# An antibody Fv against stage VI sporulation protein F

The binder, an antibody Fv, covers a largely helical surface near the C-terminus of stage VI sporulation protein F from Paenibacillaceae. Aliphatic and aromatic side chains fill this patch, with polar and basic residues alongside.

Target: MRYVEYGISPELVQAVKERLKDPGLREQVKAMLQGVTKEHLQHPAAIRQLIASVSYVIDIAIDEQQTASITQFVLDQKIDPNNMFHLIKLWGMFR

Starting design: VH: QVQLQESGPGLVKPSETLSLTCAVSGYSISDAFMLGWIRQPPGKGLEWIGSIVPFGFTFYNPSLKSRVTISVDTSKNQFSLKLSSVTAADTAVYYCAGMFEDLLAFDNWGQGTLVTVSS VL: QSVLTQPPSVSAAPGQKVTISCSGSSSNTDKYGVSWYQQLPGTAPKLLIYDNNKRPSGIPDRFSGSKSGTSATLGITGLQTGDEADYYCGTPGSSNSIVFGGGTKLEIK

Structure prediction before any mutation:
């Protein structure tokens, strides 16, 4: 299922991809994601907190409508961040 | 159209670090589903060493765990393998490979480079 | 010891059919799609089959794949001398790994 169907902005996705070309920002975001568990990604409040933290680190504003759309998308994917094949599948949705 | 090419020393002394680079052309490695290293001792089978997957995560073969580092240099469109503390058992043809489509399979391989561990 | 078990060799005459088995477990071949790779002598592996039975573009339909439970099978029909190679199955394994079978040498006699 594509992220656009959730109302997630392609412009936002592209802006995030562009910022993550910076190796320093990539390492900061990667370090932040290391602590994220499967249970966090099934809890709306935890997902919203993660979105806010990533938004702050990469200096991209994410409004409430986009936050809600991303939250529902993440919930529906049932992601286990310690499963590399879930990460591969997730990547395919944003290509 | 995607091409992968391994490079690095073909001879490494025991206890030193094996270091290889894979140059990728025709595709941006930052868009790959997986970038991996696989080795094959002479006359033997394929052994997965490890991979870089999306979002910058790396996963390694447990049998090689503490000796392997795989990294990426997006500015050069290259990724690399370091294998520390090598012995004769690490003598093999080393392949880089990529998953550039969502297949859960390595769809493109480099030609391989023989690395011999010998005094 | 390979996580995925393949016969060490198979042989057949030109024009015949051969099958190559790949036995896994509930944590790999039963759970994930199986891929098959051809390695011609002195060359790199080449993807033949992914997701059990799908062919990448450019792979002729005389190469086929199937899976039943924990066992996968590569089928090759209309054998040609150029099919003489080593064949490997591969799949995701436990502990976020990629695992390969031990390989099967196909001899065309």
């Amino acid at each position: 299922m594509r992220y656009v169907e959730y109302g997630i902005s392609p412009e936002l996705v592209q802006a995030v991809k562009e910022r993550l070309k910076d190796p320093g920002l990539r390492e900061q975001v990667k370090a932040m994601l290391q602590g994220v568990t499967k249970e966090h990604l099934q809890h709306p409040a935890a997902i919203r907190q993660l979105i806010a933290s990533v938004s702050y680190v990469i200096d991209i504003a994410i409004d409430e409508q986009q936050t809600a759309s991303i939250t529902q998308f993440v919930l529906d994917q049932k992601i286990d961040p310690n499963n590399m094949f879930h990460l591969i599948k997730l990547w395919g949705m944003f290509r | 159209q995607v091409q992968l090419q391994e490079s690095g020393p073909g001879l490494v002394k025991p206890s030193e670090t094996l270091s290889l680079t894979c140059a990728v052309s025709g595709y941006s490695i930052s868009d790959a589903f997986m970038l991996g290293w696989i080795r094959q001792p002479p006359g033997k089978g394929l052994e997965w060493i490890g991979s870089i997957v999306p979002f910058g995560f790396t996963f390694y073969n447990p049998s090689l765990k503490s000796r392997v580092t795989i990294s990426v240099d997006t500015s050069k469109n290259q990724f690399s393998l370091k294998l520390s503390s090598v012995t004769a058992a690490d003598t093999a043809v080393y392949y880089c490979a990529g998953m550039f489509e969502d297949l859960l399979a390595f769809d493109n391989w480099g030609q391989g480079t023989l690395v011999t561990v010998s005094s | 010891q390979s996580v995925l078990t393949q016969p060490p060799s198979v042989s057949a005459a030109p024009g015949q059919k051969v099958t190559i088995s790949c036995s896994g477990s509930s944590s790999n071949t039963d759970k994930y799609g199986v891929s098959w790779y051809q390695q011609l002598p002195g060359t790199a592996p080449k993807l033949l089959i992914y997701d059990n039975n799908k062919r990448p573009s450019g792979i002729p339909d005389r190469f086929s794949g199937s899976k039943s439970g924990t066992s996968a099978t590569l089928g090759i029909t209309g054998l040609q001398t150029g099919d003489e190679a080593d064949y490997y199955c591969g799949t995701p394994g436990s502990s976020n790994s990629i695992v390969f079978g031990g390989g099967t040498k196909l001899e065309i006699k």

The structures and all effects on binding are computational judgments drawn from a model's assessment of the interface, not measurements. Numbering is sequential along each chain; binder residues carry VH or VL, and unprefixed residues are the target's. Each trial modifies the working design, the best so far.

## Trial 1: VL P92->I

Carrying VL P92->I, the binder is predicted to outperform the starting design. The CDR-L3 proline touches only F85, whereas isoleucine reaches M84 too, plausibly covering this hydrophobic pair better. Elsewhere, VH D102 gains a salt bridge to K89. The swap is kept.

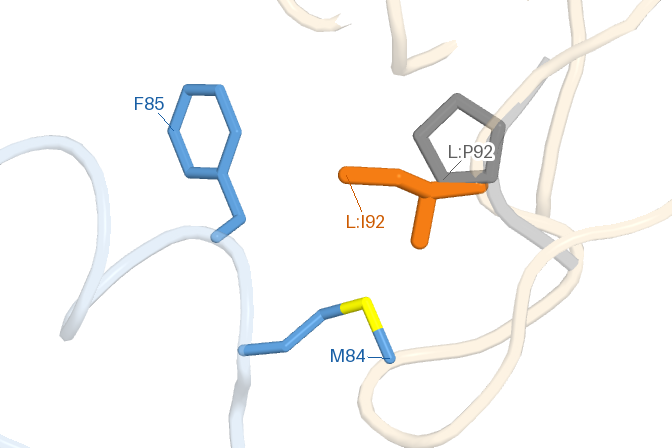
VL P92->I beside M84 and F85, with the old side chain gray, the new one orange and target residues blue. Here and below, any dashes link polar atoms that lie close in one sampled model; some don't hold up in repeat predictions, and the text doesn't count them.

## Trial 2: VH F33->V

The VH F33->V variant is predicted to bind about as well as the working design. The CDR-H1 phenylalanine spans I88, W91, G92 and R95; valine retains only I88. New contacts from VH M34 and VH F55 may compensate. The swap is not kept.

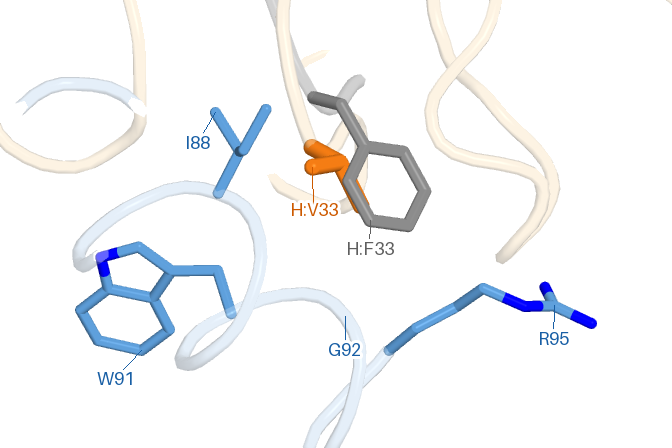
VH F33->V with target I88, W91, G92 and R95.

## Trial 3: VH E101->D

Variant VH E101->D, assessed against the target, shows essentially no change in predicted affinity. Neither acid makes a steady target contact from this CDR-H3 position, and the working design stands.

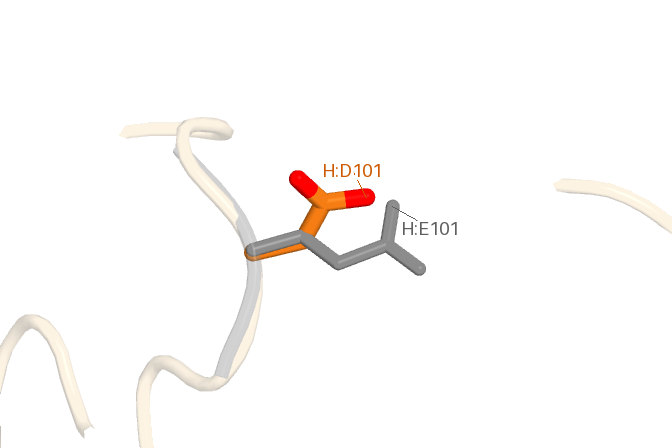
VH E101->D, with no target residue near enough to draw.

## Trial 4: VH G56->N

With VH G56->N, the binder's modelled hold loosens. The backbone hydrogen bond at this CDR-H2 position moves from Q34 to K30, an exchange that does not itself explain the loss. Glycine stays.

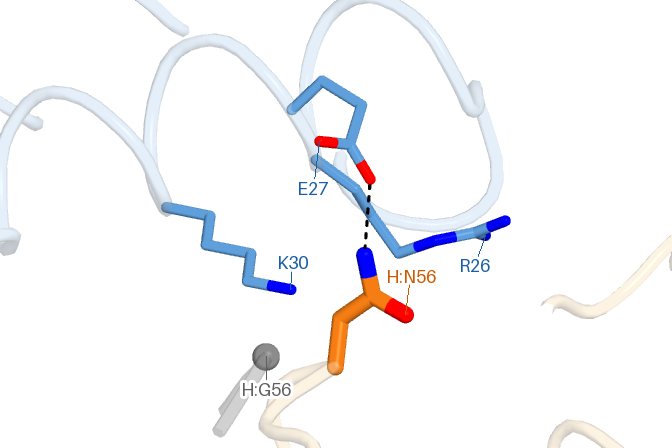
VH G56->N near target R26, E27 and K30.

## Trial 5: VH F33->L + VH F100->S + VL I92->L

After VH F33->L + VH F100->S + VL I92->L, the binder is expected to lose affinity. VH L33 gives up G92 and VL L92 gives up M84, while VH S100 in CDR-H3 preserves a backbone hydrogen bond to R95. CDR-H1 also loses hydrogen bonds to W91 and R95. No swap can be singled out, and none is kept.

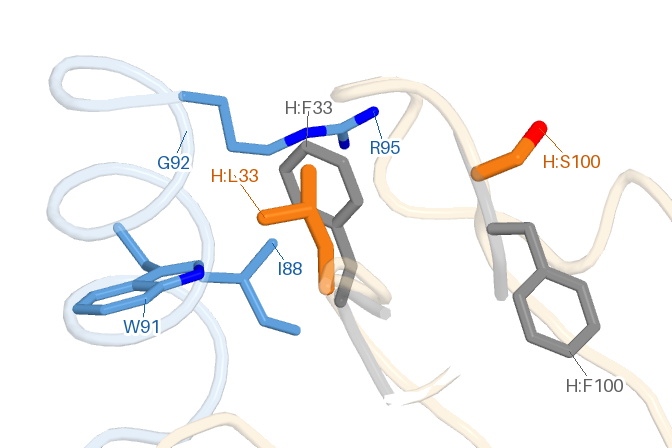
VH F33->L + VH F100->S with target I88, W91, G92 and R95.

## Trial 6: VH F33->V + VH E101->D

Carrying VH F33->V + VH E101->D, the binder outperforms the working design in predicted binding. Valine holds I88, W91 and G92 but releases R95, and aspartate forms a salt bridge with R95 that glutamate lacked.

Each swap alone is neutral, so the gain belongs to the pair. Plausibly, removing the bulky ring lets the arginine meet the short acid, outweighing lost CDR-H1 hydrogen bonds to W91 and R95. Both are carried forward.

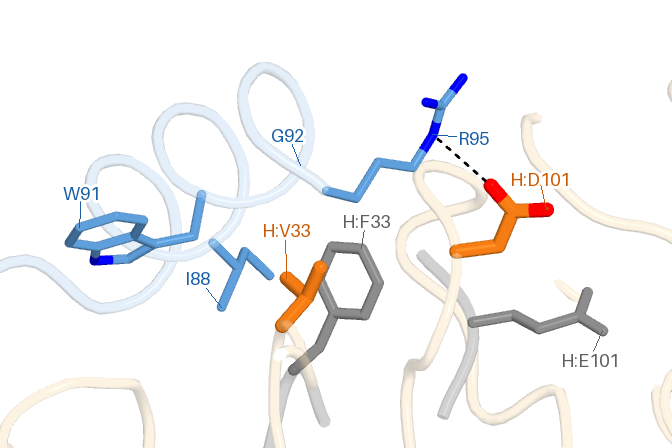
VH F33->V + VH E101->D with target I88, W91, G92 and R95.

## Trial 7: VH V33->Y + VH G56->T + VH F57->V

The VH V33->Y + VH G56->T + VH F57->V variant is predicted to be a far weaker binder. Tyrosine hydrogen-bonds to R95 but leaves W91, and threonine, like glycine, only grazes the target. In CDR-H2, VH V57 loses target L33, while VH F55 loses V29, K30 and L33. This lost packing may outweigh the new bond. All three are dropped.

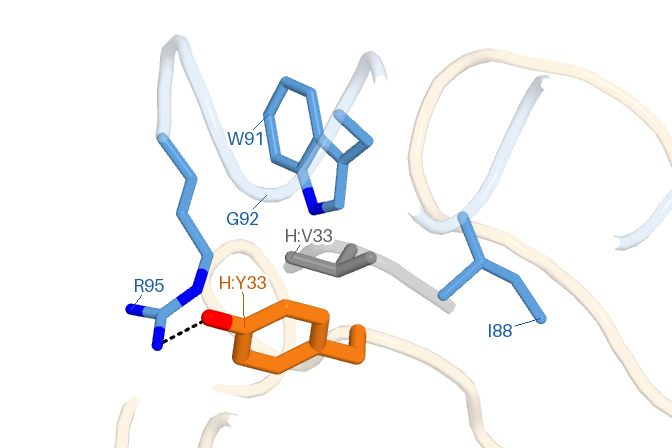
VH V33->Y with target I88, W91, G92 and R95.

## Trial 8: VH F59->W + VH D101->A + VL N96->I

Variant VH F59->W + VH D101->A + VL N96->I shows a large loss in computed affinity. Tryptophan keeps the CDR-H2 contacts with M84 and L87. Alanine, however, cannot form the R95 salt bridge, and isoleucine in CDR-L3 lacks the amide that hydrogen-bonds to the backbone of N82 and M84. Either polar loss could contribute. None is kept.

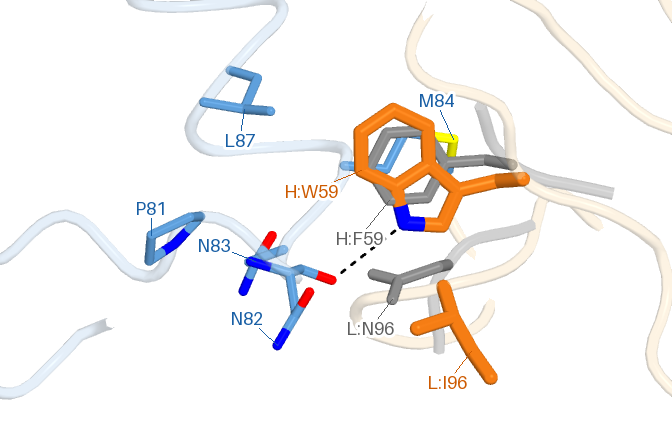
VH F59->W + VL N96->I near target N82, N83, M84 and L87.

## Trial 9: VH V33->Y + VH F59->Y + VH D101->E

With VH V33->Y + VH F59->Y + VH D101->E, the predicted hold loosens sharply. VH Y33 adds a hydrogen bond to R95, but glutamate makes no steady contact, and VH Y59 loses L87. Preserving the charge does not preserve the salt bridge, perhaps because a ring again occupies the arginine. The swaps are discarded.

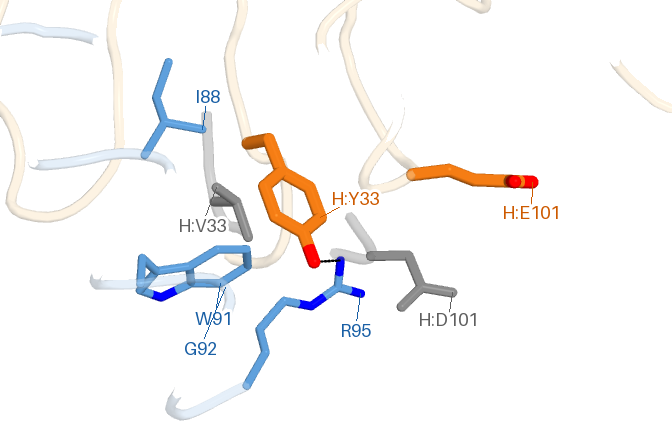
VH V33->Y + VH D101->E with target I88, W91, G92 and R95.

## Trial 10: VL G33->Y

After VL G33->Y, expected affinity is about level with the working design. Tyrosine reaches from CDR-L1 to F85, where glycine has no steady contact, yet the added packing brings no clear benefit. The working design stands.

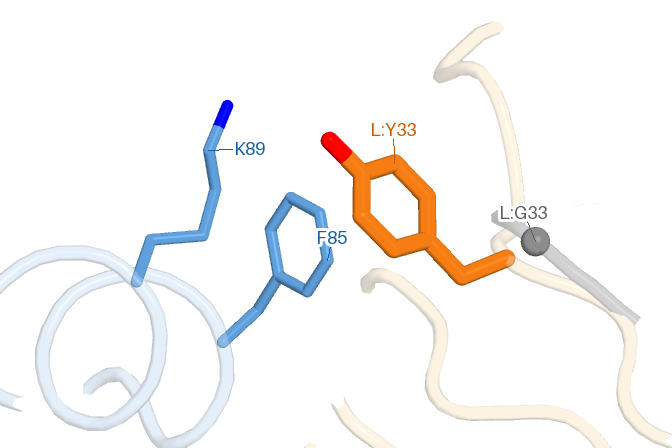
VL G33->Y beside target F85 and K89.

## Trial 11: VH S30->P + VH L104->R + VL S97->L

Carrying VH S30->P + VH L104->R + VL S97->L, the binder falls far below the working design in predicted binding. Proline in CDR-H1 loses a backbone hydrogen bond to R26, and VL L97 loses a faint contact with M84. In CDR-H3, leucine rests against I88 and K89, whereas arginine only brushes F85. A positive charge probably suits this greasy, lysine-flanked spot poorly, though its effect is not isolated. None is kept.

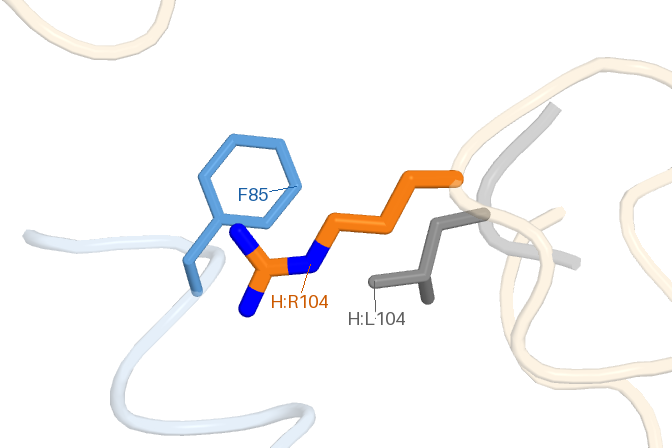
VH L104->R near target F85, with the old binder laid onto the new pose.

## Trial 12: VH S30->L + VL G33->Y + VL I98->L

The VH S30->L + VL G33->Y + VL I98->L variant is predicted to be a stronger binder. VH L30 trades the backbone hydrogen bond to R26 for packing against K21 and R26, whose long aliphatic stems can accommodate leucine. VL Y33 meets F85, VL L98 eases away from M84, and VH M99 gains I88. The tyrosine alone is neutral, which suggests that one or both leucines contribute. All three are carried forward.

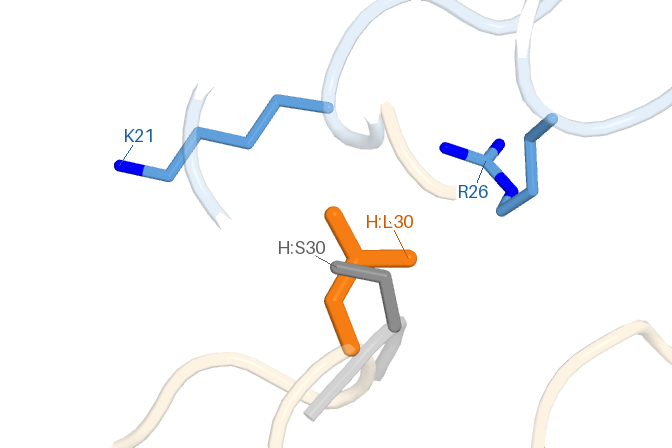
VH S30->L beside target K21 and R26.

## Trial 13: VH G56->N + VH F100->Y

Variant VH G56->N + VH F100->Y shows a loss in computed affinity. Asparagine presses closer to K30 than glycine does, while either ring at VH 100 merely skims R95. VL contacts with F85 and N83 disappear, which may account for the decline. Neither swap is kept.

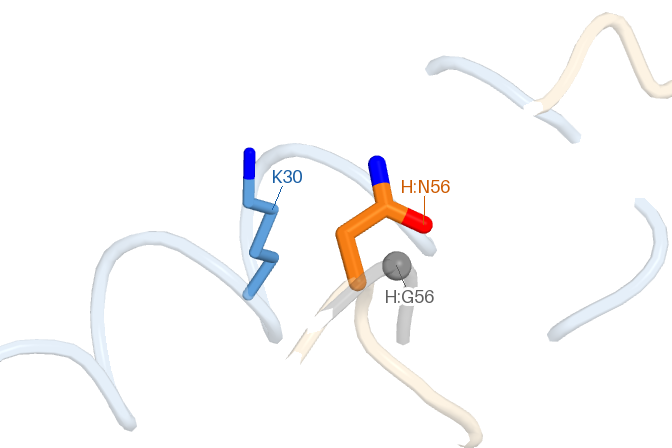
VH G56->N beside target K30.

## Trial 14: VH G56->N + VL K31->I

With VH G56->N + VL K31->I, the modelled hold is essentially unchanged. Asparagine, like glycine, grazes K30, and neither residue at VL 31 in CDR-L1 engages the target. The contacts do not explain why asparagine is tolerated here. The working design stands.

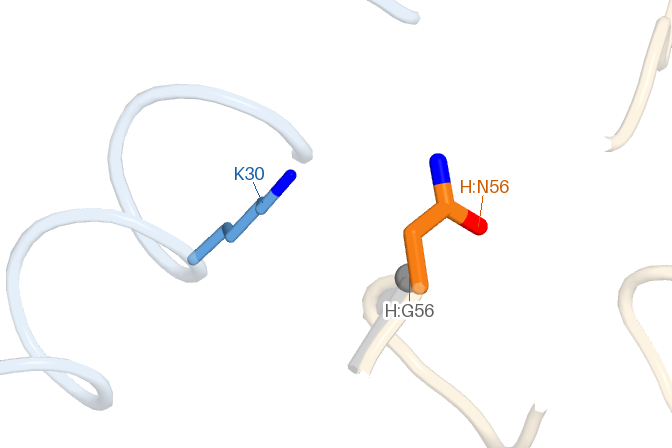
VH G56->N near target K30.

## Trial 15: VL K31->I

After VL K31->I alone, the binder is expected to roughly match the working design in affinity. The position still has no steady target contact, and VL I92 touching M84 makes no evident difference. Lysine stays.

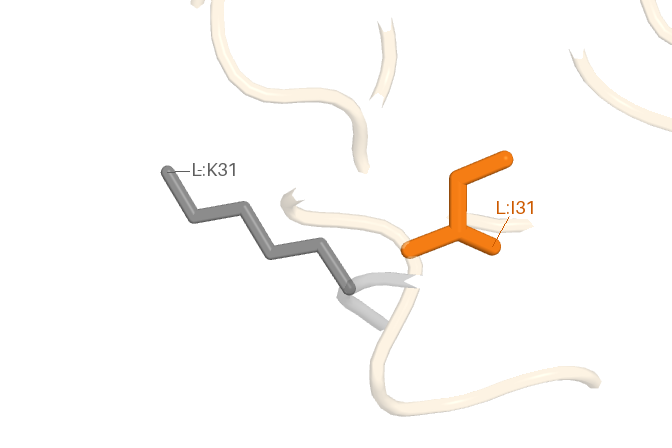
VL K31->I, with no target residue near enough to draw.

## Trial 16: VH F59->Y + VL I92->R + VL N96->Y

Carrying VH F59->Y + VL I92->R + VL N96->Y, the binder is predicted to underperform the working design by a wide margin. The original residues cover N82 through F85, plus L87. The variant cannot be placed reliably on the target, so its contacts are unknown; charge beside F85 and removal of the hydrogen-bonding amide are only possible causes. All three are dropped.

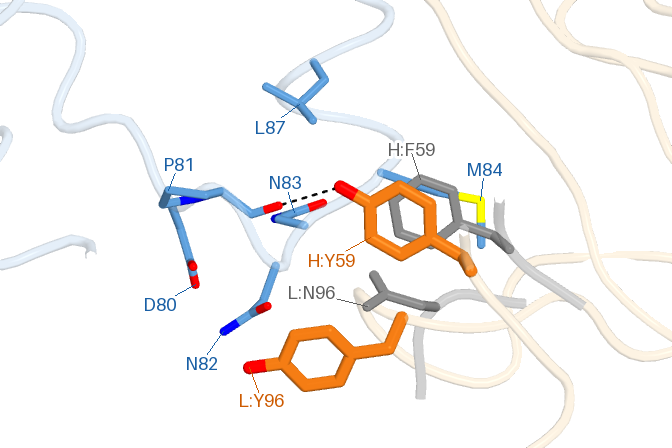
VH F59->Y + VL N96->Y with target N82, N83, M84 and L87.

## Trial 17: VH V33->E

The VH V33->E variant is predicted to bind far more weakly. Glutamate retains I88 but loses W91 and G92, and VH F55 slips off R26 and K30. Stripping water from a carboxylate against this nonpolar surface probably costs more than new hydrogen bonds elsewhere repay. Valine stays.

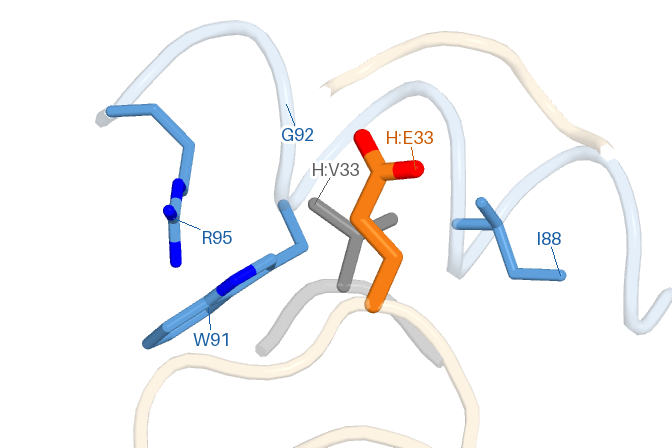
VH V33->E with target I88, W91, G92 and R95.

## The final design

The best design comes from trial 12 and carries VH S30->L + VH F33->V + VH E101->D + VL G33->Y + VL P92->I + VL I98->L. Its predicted binding is far better than the starting design's, and its interface is modelled with confidence.

Final design: VH: QVQLQESGPGLVKPSETLSLTCAVSGYSILDAVMLGWIRQPPGKGLEWIGSIVPFGFTFYNPSLKSRVTISVDTSKNQFSLKLSSVTAADTAVYYCAGMFDDLLAFDNWGQGTLVTVSS VL: QSVLTQPPSVSAAPGQKVTISCSGSSSNTDKYYVSWYQQLPGTAPKLLIYDNNKRPSGIPDRFSGSKSGTSATLGITGLQTGDEADYYCGTIGSSNSLVFGGGTKLEIK

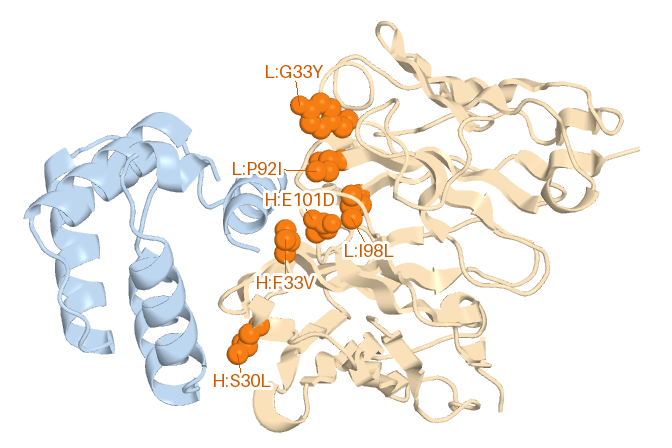
The final complex, with the target pale blue, the binder pale orange and the changed side chains as orange spheres.

## What this target wants

The predictions favor broad hydrophobic coverage. VH V33, VH M34 and VH L104 surround I88; VH F59 covers M84 and L87; and VL I92, VL Y32 and VL Y33 meet F85. Along the stretch from L20 to Q34, the aromatic VH F55 and VH F57 and the aliphatic VH L30 extend the packing.

They also favor two polar anchors: aspartates at VH 101 and VH 102 pairing with R95, and asparagine at VL 96 bonding to the backbone of N82 and M84. Aspartate at VH 101 pays off in company with the small valine at VH 33, so individually neutral swaps can merit combining.

The clearest thing to avoid is an acid at VH 33, and glycine is a safer choice than asparagine at VH 56. Tyrosine at VH 33, larger rings at VH 59, arginine at VH 104 or VL 92, and disruption of the polar anchors all accompany large predicted losses, though only in combinations that leave individual blame uncertain.